Biochemist: The target is an ArpU family phage transcriptional regulator from Erysipelotrichales: MKGTNTLTFKQKQAVVKSLFKQYHRAKLRLYCLENMNYYPQVSTSVIKETKNQYKKSMAERLNSGIEDKDELKSLISSFEMIIKALSHDSQLIIVNEYVEQKENEWWVDYYSRATYYRLKTRALEEFLFYVNVY

The starting nanobody, numbered sequentially along its chain: EVQLVESGGRLVRTGGSLRLSCAASGFKSYTRYIGWFRQAPGKEREVVAAIDVDDGSTWHADSVKGRFTISRDNAKNTVYLQMNSLKPEDTAVYYCAAGVGDPRREKYYNYWGQGTQVTVSS

Structure prediction before any mutation:
Amino acid sequence: MKGTNTLTFKQKQAVVKSLFKQYHRAKLRLYCLENMNYYPQVSTSVIKETKNQYKKSMAERLNSGIEDKDELKSLISSFEMIIKALSHDSQLIIVNEYVEQKENEWWVDYYSRATYYRLKTRALEEFLFYVNVY
Amino acid sequence: EVQLVESGGRLVRTGGSLRLSCAASGFKSYTRYIGWFRQAPGKEREVVAAIDVDDGSTWHADSVKGRFTISRDNAKNTVYLQMNSLKPEDTAVYYCAAGVGDPRREKYYNYWGQGTQVTVSS
Repeated sequence: MKGTNTLTFKQKQAVVKSLFKQYHRAKLRLYCLENMNYYPQVSTSVIKETKNQYKKSMAERLNSGIEDKDELKSLISSFEMIIKALSHDSQLIIVNEYVEQKENEWWVDYYSRATYYRLKTRALEEFLFYVNVY
Repeated sequence: EVQLVESGGRLVRTGGSLRLSCAASGFKSYTRYIGWFRQAPGKEREVVAAIDVDDGSTWHADSVKGRFTISRDNAKNTVYLQMNSLKPEDTAVYYCAAGVGDPRREKYYNYWGQGTQVTVSS
């Protein structure tokens, strides 16, 4: 297991933010591919390289620049399955901050500041754990 | 995008029955629960029932248990609230909502319909 427990809070945030940037990129690419009337097709040569990378970790698949429609669906589904595996407060924090990208103070009606940061740290740790094993 | 559209709200007599429908589209694969909420005039919105979209298990609030039943038709992506033995106290705007986490708490619902009015007359 990677030493994700040794990362600072800022480092964990940066890694998770980067992962969700790729998640949103994958969703946009899939949307464009499914609406072919509005978007030119991507070269098949890129798709060949991606297909040779079966059995790679989720992080490696995200960084490889997946262009195949079925692989994009699989990658997106993996993220969303990980979200379902999180504890209840972790699901809420991850969805609101990284999927829905709500305003910075969305949590003030639900948590004290101390509780929020403790739960956010847990949410980042849980998410990174599943990314590394999944 | 997730869209939830309620229908079926109307005026009914005390003791009557009514079925509400919630048509869901754009459903996110990480969404775990669909719930029915209600808000009577001047009162806080409260959850009345919820269904787990993965395993079909249900939960009902004590105030409606035995009278209301939540169910889902997977083929139509539609969730229902069957309301029997209606009372004037059931008068409210009913909302369908989808969420993650704990189905019994409003904060875990990220997507909401526009609401459908149910009025129970004496």

Structural biologist: All structures and binding outcomes here are computed predictions, with no experiment behind them.

Biochemist: The first round changes the binder's tyrosine 30 to histidine and tyrosine 108 to arginine. Tyr30 rests on target Glu80, Ile83, Val95 and Val99; Tyr108 touches target His88 and Leu92 and hydrogen-bonds to Asp89. Is binding tighter?

Structural biologist: No; predicted binding is far weaker, with no reliable pose. Both replacements probably sacrifice nonpolar packing, though either could be responsible. The starting design remains the parent.

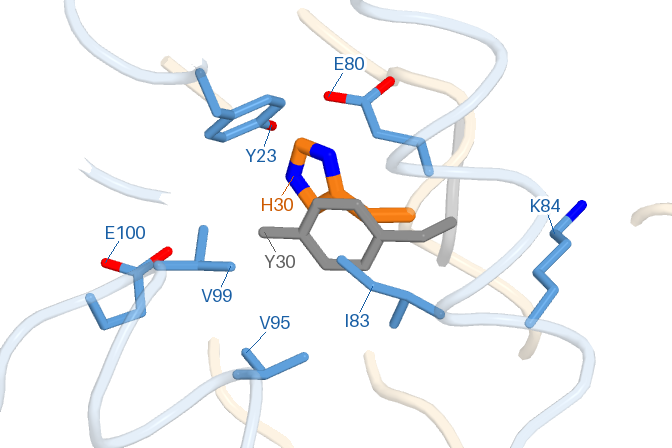
Tyrosine 30 to histidine, overlaid on the parent's pose near target Ile83 and Val95, with the old side chain gray, the new orange and target residues blue. Here and below, any dashes link polar atoms that lie close in one sampled model; the text follows the consensus of the predictions, so the two can differ.

Biochemist: Would valine 100 to isoleucine with tyrosine 111 to histidine be preferred? Binder Val100 touches target Gln91, while binder Tyr111 leans on and hydrogen-bonds to target Glu100.

Structural biologist: No; neither design is predicted to bind better, so the parent stays. Ile100 additionally reaches target Val95 and His111 keeps the hydrogen bond, but binder Asn110 loses its bond to target Asn96. Gains and losses may cancel.

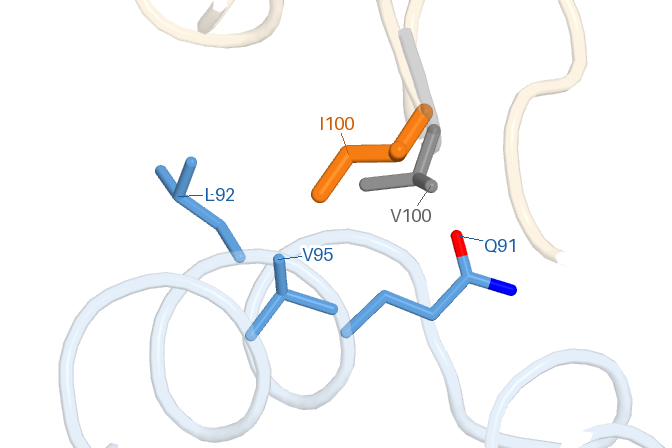
Valine 100 to isoleucine, beside target Gln91 and Val95.

Biochemist: Should lysine 28 to tyrosine with serine 29 to threonine alter binding? Lys28 sits near target Lys27, and Ser29 hydrogen-bonds to target Glu80 and, through backbone, Lys84.

Structural biologist: Yes, for the better in the prediction, making this the parent. Tyr28 meets target Leu28, Thr29 bonds to target Lys27 and Glu100, and binder Phe27 gains target Tyr31. Relieving repulsion between the lysines plausibly helps, though neither change is isolated.

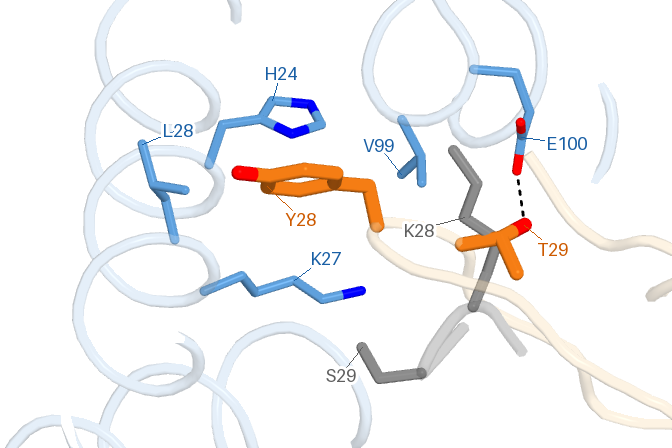
Lysine 28 to tyrosine and serine 29 to threonine near target Lys27, Leu28 and Glu100, with the old binder overlaid on the new pose.

Biochemist: With Thr29 bonded to target Lys27 and Glu100, does threonine 29 to histidine tighten binding?

Structural biologist: No; modelled binding is weaker. His29 makes backbone bonds to target Glu80 and Lys84 instead, and the loop's contacts with target Leu28 and Tyr31 loosen. The larger ring may reposition this loop, CDR1.

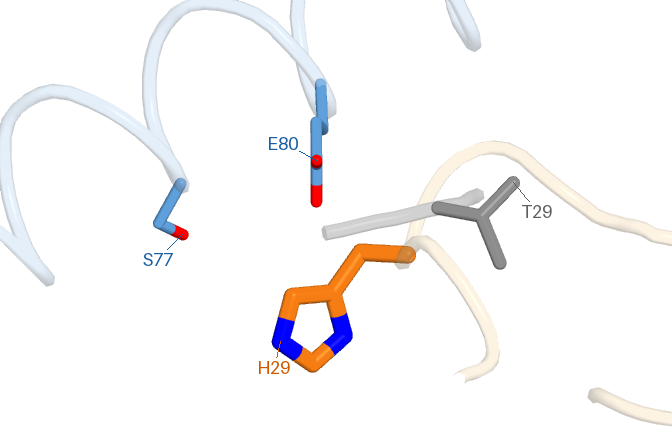
Threonine 29 to histidine near target Ser77 and Glu80, with the old binder overlaid on the new pose.

Biochemist: Binder Tyr30 lies against target Glu80 and Ile83. Would tyrosine 30 to arginine be preferred?

Structural biologist: No, the parent is predicted to bind far better. The variant finds no convincing pose. Despite the nearby glutamate, this largely nonpolar patch seems to suit a hydrophobic ring over a charge.

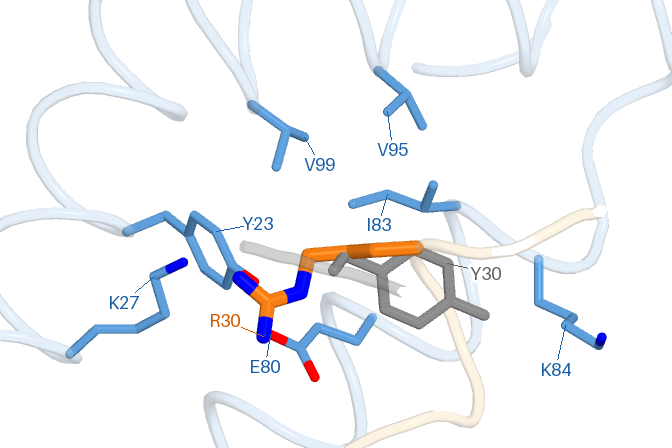
Tyrosine 30 to arginine, among target Glu80, Ile83 and Val95.

Biochemist: Should tyrosine 108 to arginine with asparagine 110 to arginine leave binding intact? Tyr108 engages target His88, Asp89 and Leu92; Asn110 hydrogen-bonds to target Asn96.

Structural biologist: Expect it to change, much for the worse. No dependable pose emerges. Two long, charged side chains may be poor substitutes for a packed ring and a compact amide.

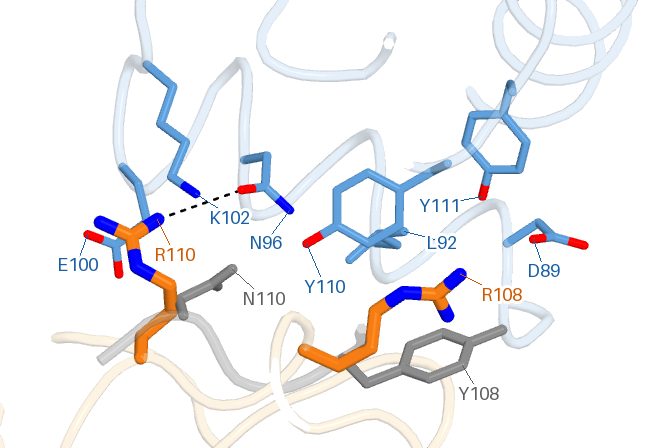
Tyrosine 108 to arginine and asparagine 110 to arginine, near target Asp89, Leu92 and Asn96.

Biochemist: Binder Phe27 touches target Leu28 and Tyr31. Does phenylalanine 27 to isoleucine bind more tightly?

Structural biologist: No, predicted binding is essentially unchanged, and Phe27 stays. Ile27 keeps only target Tyr31, suggesting that the ring is dispensable here.

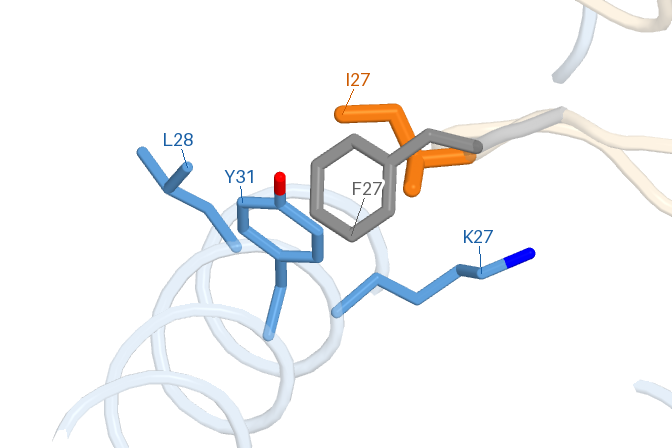
Phenylalanine 27 to isoleucine, beside target Leu28 and Tyr31.

Biochemist: Would tyrosine 28 to isoleucine with tyrosine 108 to phenylalanine be preferred? Tyr28 touches target Leu28; Tyr108 sits on target His88 and Leu92, bonding to Asp89.

Structural biologist: No, the prediction strongly favors the parent and cannot place the variant reliably. Phenylalanine lacks the hydroxyl for bonding to target Asp89, a plausible cost, but Ile28 could also contribute.

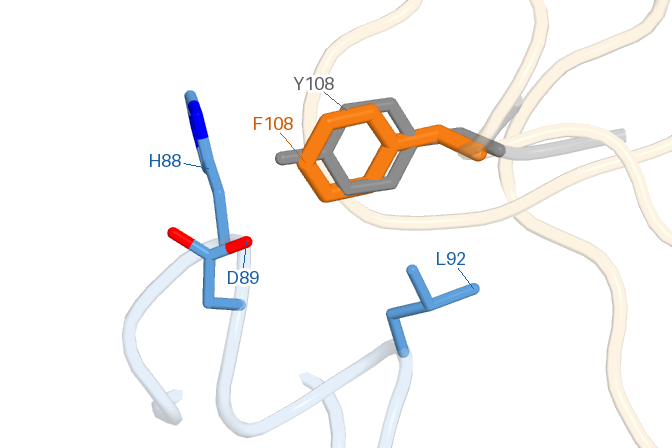
Tyrosine 108 to phenylalanine, beside target His88, Asp89 and Leu92.

Biochemist: Binder Gly101 makes a backbone hydrogen bond to target Gln91. Should glycine 101 to threonine affect binding?

Structural biologist: Yes, computed binding becomes far worse. Thr101 presses against target His88, the backbone bond disappears, and CDR1 contacts rearrange. A side chain here probably keeps the CDR3 backbone from approaching the helix closely.

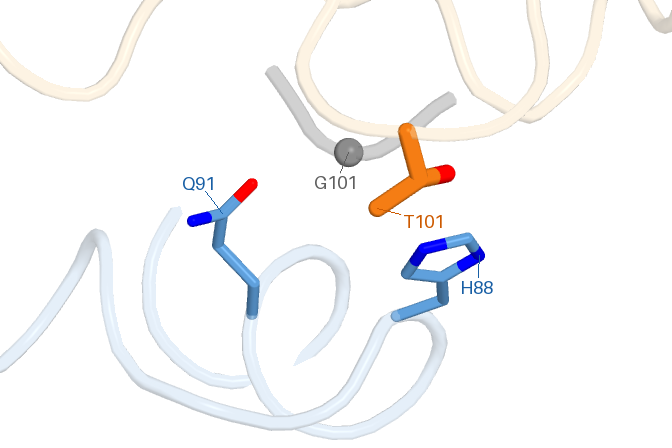
Glycine 101 to threonine, beside target His88 and Gln91.

Biochemist: Binder Thr31 has no consistent target contact. Does threonine 31 to isoleucine tighten binding?

Structural biologist: Yes, it is predicted to bind more tightly and becomes the parent. Ile31 makes no steady contact either, so the effect may come indirectly, through loop shape. Binder Tyr28 leaves target Leu28 for Glu80, Val99 and a hydrogen bond to Lys27. Meanwhile, binder Phe27 releases target Tyr31, and Thr29 releases target Glu100.

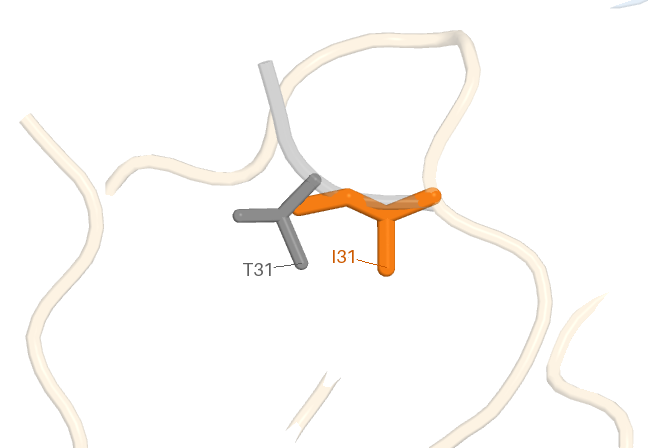
Threonine 31 to isoleucine, with no target residue close enough to draw.

Biochemist: Would tyrosine 30 to phenylalanine with arginine 105 to proline be preferred? Tyr30 now contacts target Glu80, Ile83, Lys84 and Val95; Arg105 has no stable target partner.

Structural biologist: Yes, modelled binding is better, and both carry forward. Phe30 keeps those contacts and adds target Val99, while Pro105 gains none. Dropping the hydroxyl may suit this nonpolar patch, or proline may stiffen CDR3.

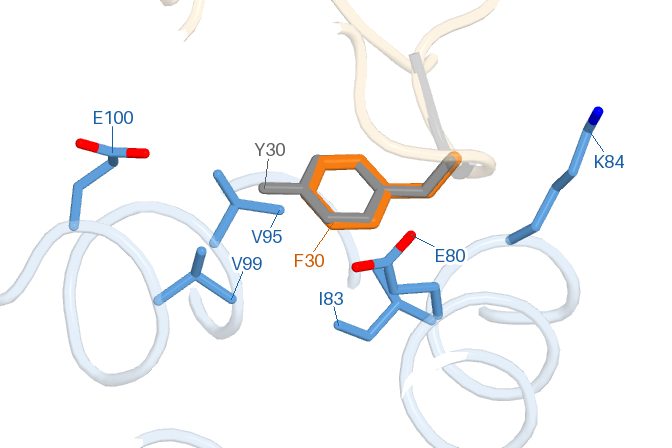
Tyrosine 30 to phenylalanine, among target Ile83, Val95 and Val99.

Biochemist: Should threonine 29 to serine with asparagine 110 to valine alter binding? Thr29 now hydrogen-bonds to target Glu80 and Lys84, and Asn110 to target Asn96.

Structural biologist: Expect a change for the better; this becomes the parent. Ser29 keeps those bonds, Val110 trades its predecessor's bond for packing against target Val95, and binder Tyr28 gains a bond to target Glu100. Covering nonpolar surface may be worth more than the lost bond, though serine could share the credit.

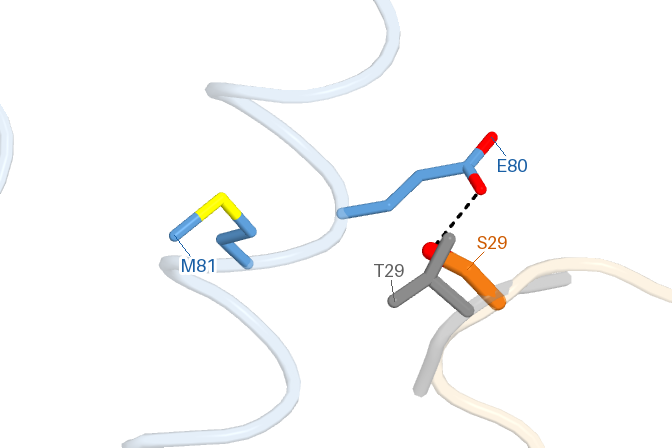
Threonine 29 to serine, beside target Glu80 and Met81.

Biochemist: Does serine 29 to tyrosine with valine 100 to glutamine bind more tightly? Ser29 bonds to target Glu80 and Lys84; Val100 touches target Gln91.

Structural biologist: No; predicted binding is far weaker. Tyr29 keeps the backbone bonds and lies against target Glu80, Met81 and Lys84, but loses the side-chain bond. Gln100 still touches Gln91. The pose shifts, perhaps to accommodate the bulk, breaking binder Tyr28's bond to target Glu100 and binder Gly101's to target Gln91.

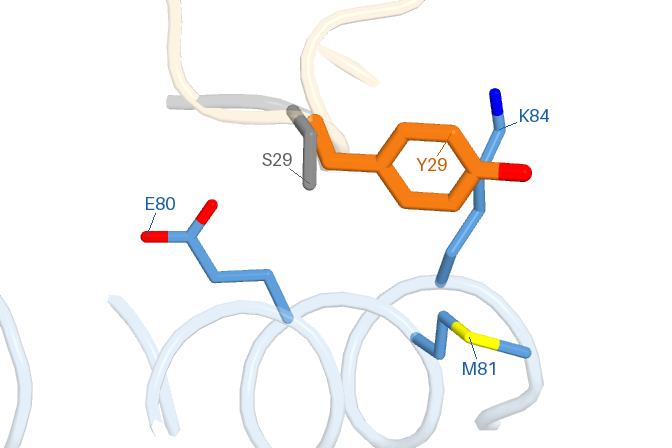
Serine 29 to tyrosine, beside target Glu80, Met81 and Lys84.

Biochemist: Would valine 100 to tryptophan with tyrosine 108 to arginine be preferred? Val100 meets target Gln91, and Tyr108 target His88, Asp89 and Leu92.

Structural biologist: No, the parent is expected to bind far better; the variant has no trustworthy pose. Every Arg108 variant fares this way, which casts suspicion on it, although it never appears alone and tryptophan may crowd the helix.

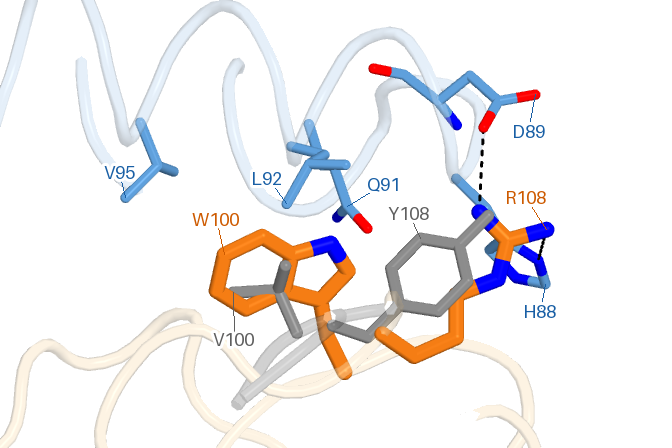
Valine 100 to tryptophan and tyrosine 108 to arginine, near target Asp89, Gln91 and Leu92.

Biochemist: Should glycine 101 to glutamate with valine 110 to proline leave binding intact? Gly101 now makes backbone bonds to target His88 and Gln91; Val110 touches target Val95.

Structural biologist: Predicted binding worsens greatly, and the pose is unresolved. That fits a need for glycine at 101, though proline might also distort the loop.

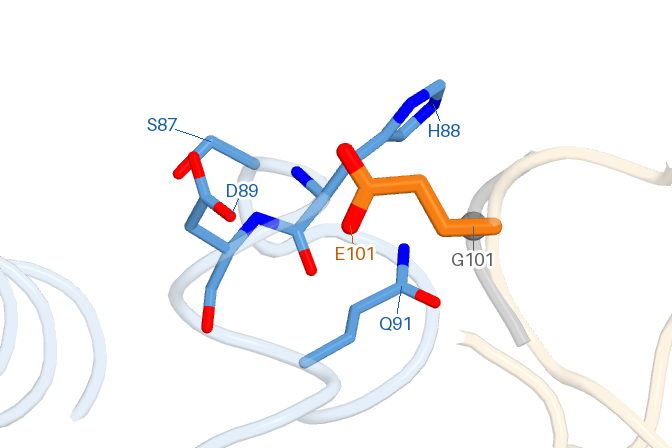
Glycine 101 to glutamate, overlaid on the parent's pose near target His88, Asp89 and Gln91.

Biochemist: Does valine 100 to glutamine alone, at the contact with target Gln91, tighten binding?

Structural biologist: No; computed binding is weaker. Gln100 keeps that contact, but binder Gly101 loses its bond to target His88. Branched, nonpolar residues may position the neighboring backbone better. The loss is milder than with Tyr29 included, suggesting that tyrosine adds its own penalty.

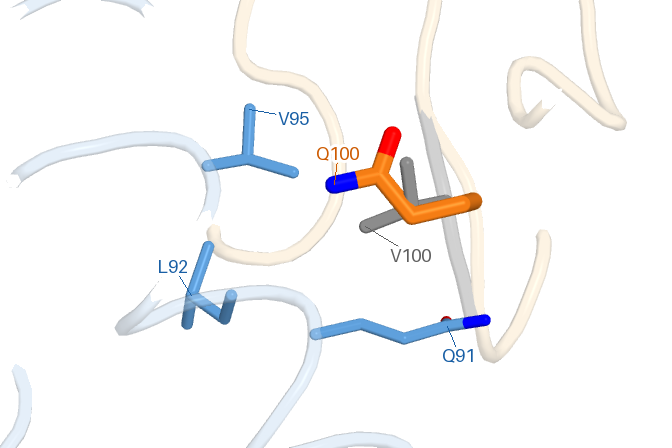
Valine 100 to glutamine, beside target Gln91, Leu92 and Val95.

Biochemist: Would tyrosine 28 to proline with phenylalanine 30 to tyrosine be preferred? Tyr28 touches target Glu80 and Val99 and bonds to Glu100; Phe30 occupies the patch around target Ile83.

Structural biologist: No, the parent is predicted to bind better. Pro28 only grazes target Glu80, while Tyr30 keeps phenylalanine's contacts. Losing Tyr28's interactions seems the likelier cause, but the added hydroxyl may matter too.

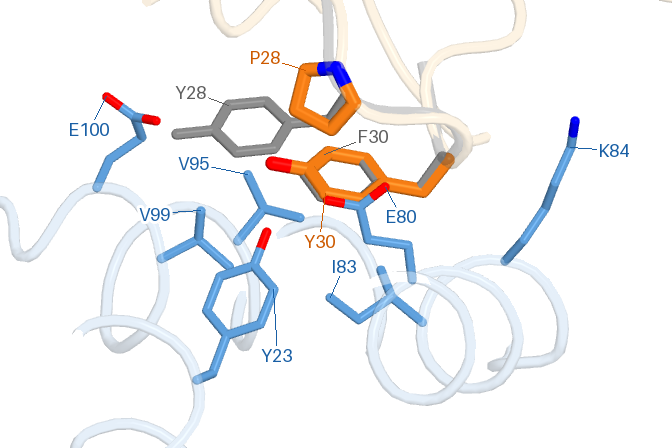
Tyrosine 28 to proline and phenylalanine 30 to tyrosine, near target Glu80, Ile83 and Val99.

Biochemist: Should tyrosine 28 to valine with valine 100 to asparagine affect binding? Tyr28 spans target Glu80, Val99 and Glu100; Val100 rests on target Gln91.

Structural biologist: Yes, much for the worse in the model. Val28 makes no lasting contact, and although Asn100 touches Gln91, binder Gly101 again loses its bond to target His88. Weakening both loops together probably explains the large drop.

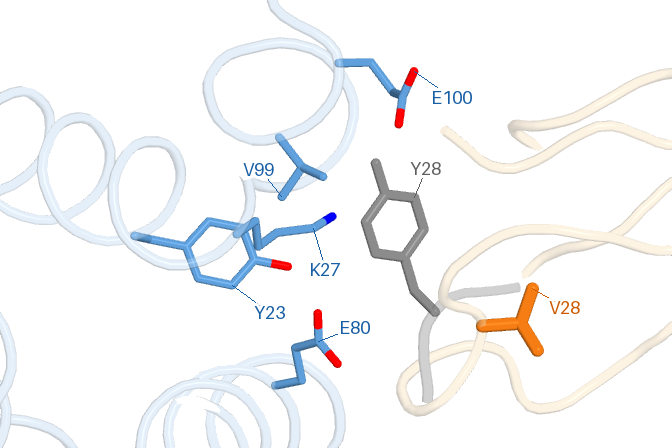
Tyrosine 28 to valine, near target Glu80, Val99 and Glu100.

Biochemist: Which design is best overall?

Structural biologist: The current parent, predicted to bind far better than the start, with a confidently modelled interface. It carries lysine 28 to tyrosine, tyrosine 30 to phenylalanine, threonine 31 to isoleucine, arginine 105 to proline and asparagine 110 to valine, with position 29 back to serine.

Its sequence: EVQLVESGGRLVRTGGSLRLSCAASGFYSFIRYIGWFRQAPGKEREVVAAIDVDDGSTWHADSVKGRFTISRDNAKNTVYLQMNSLKPEDTAVYYCAAGVGDPRPEKYYVYWGQGTQVTVSS

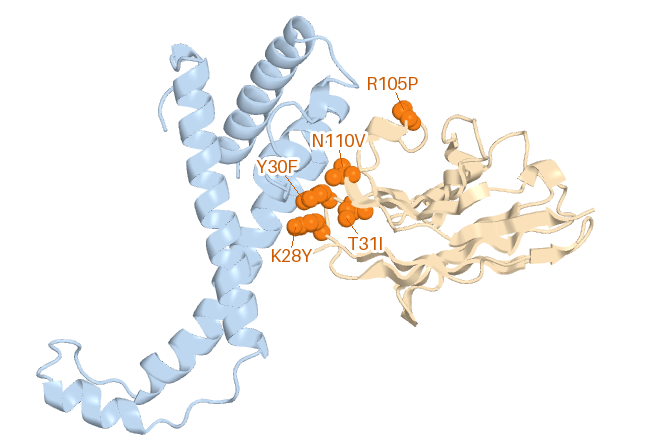
The final complex, with the target pale blue, the binder pale orange and side chains that differ from the start as orange spheres.

Biochemist: What does this target want from a binder?

Structural biologist: In CDR1, the predictions favor a hydrophobic ring at 30 against target Ile83, Val95 and Val99, a tyrosine at 28 reaching target Glu100, and a small hydroxyl side chain at 29 for target Glu80. Isoleucine at 31 seems to help indirectly.

In CDR3, they favor valine or isoleucine at 100, glycine at 101 for backbone bonding, and tyrosine at 108 to combine packing with a bond to target Asp89. Valine at 110 appears to suit target Val95. The best model also retains binder Tyr111 against target Glu100, and salt bridges from binder Asp54 and Lys107 to target Lys84 and Asp89 respectively, though no round tests those bridges.

The predictions argue against arginine at 30, bulky rings at 29, amides at 100 and side chains at 101. On the less certain evidence of paired changes, they also discourage shrinking the binder's Tyr28 or replacing its Tyr108.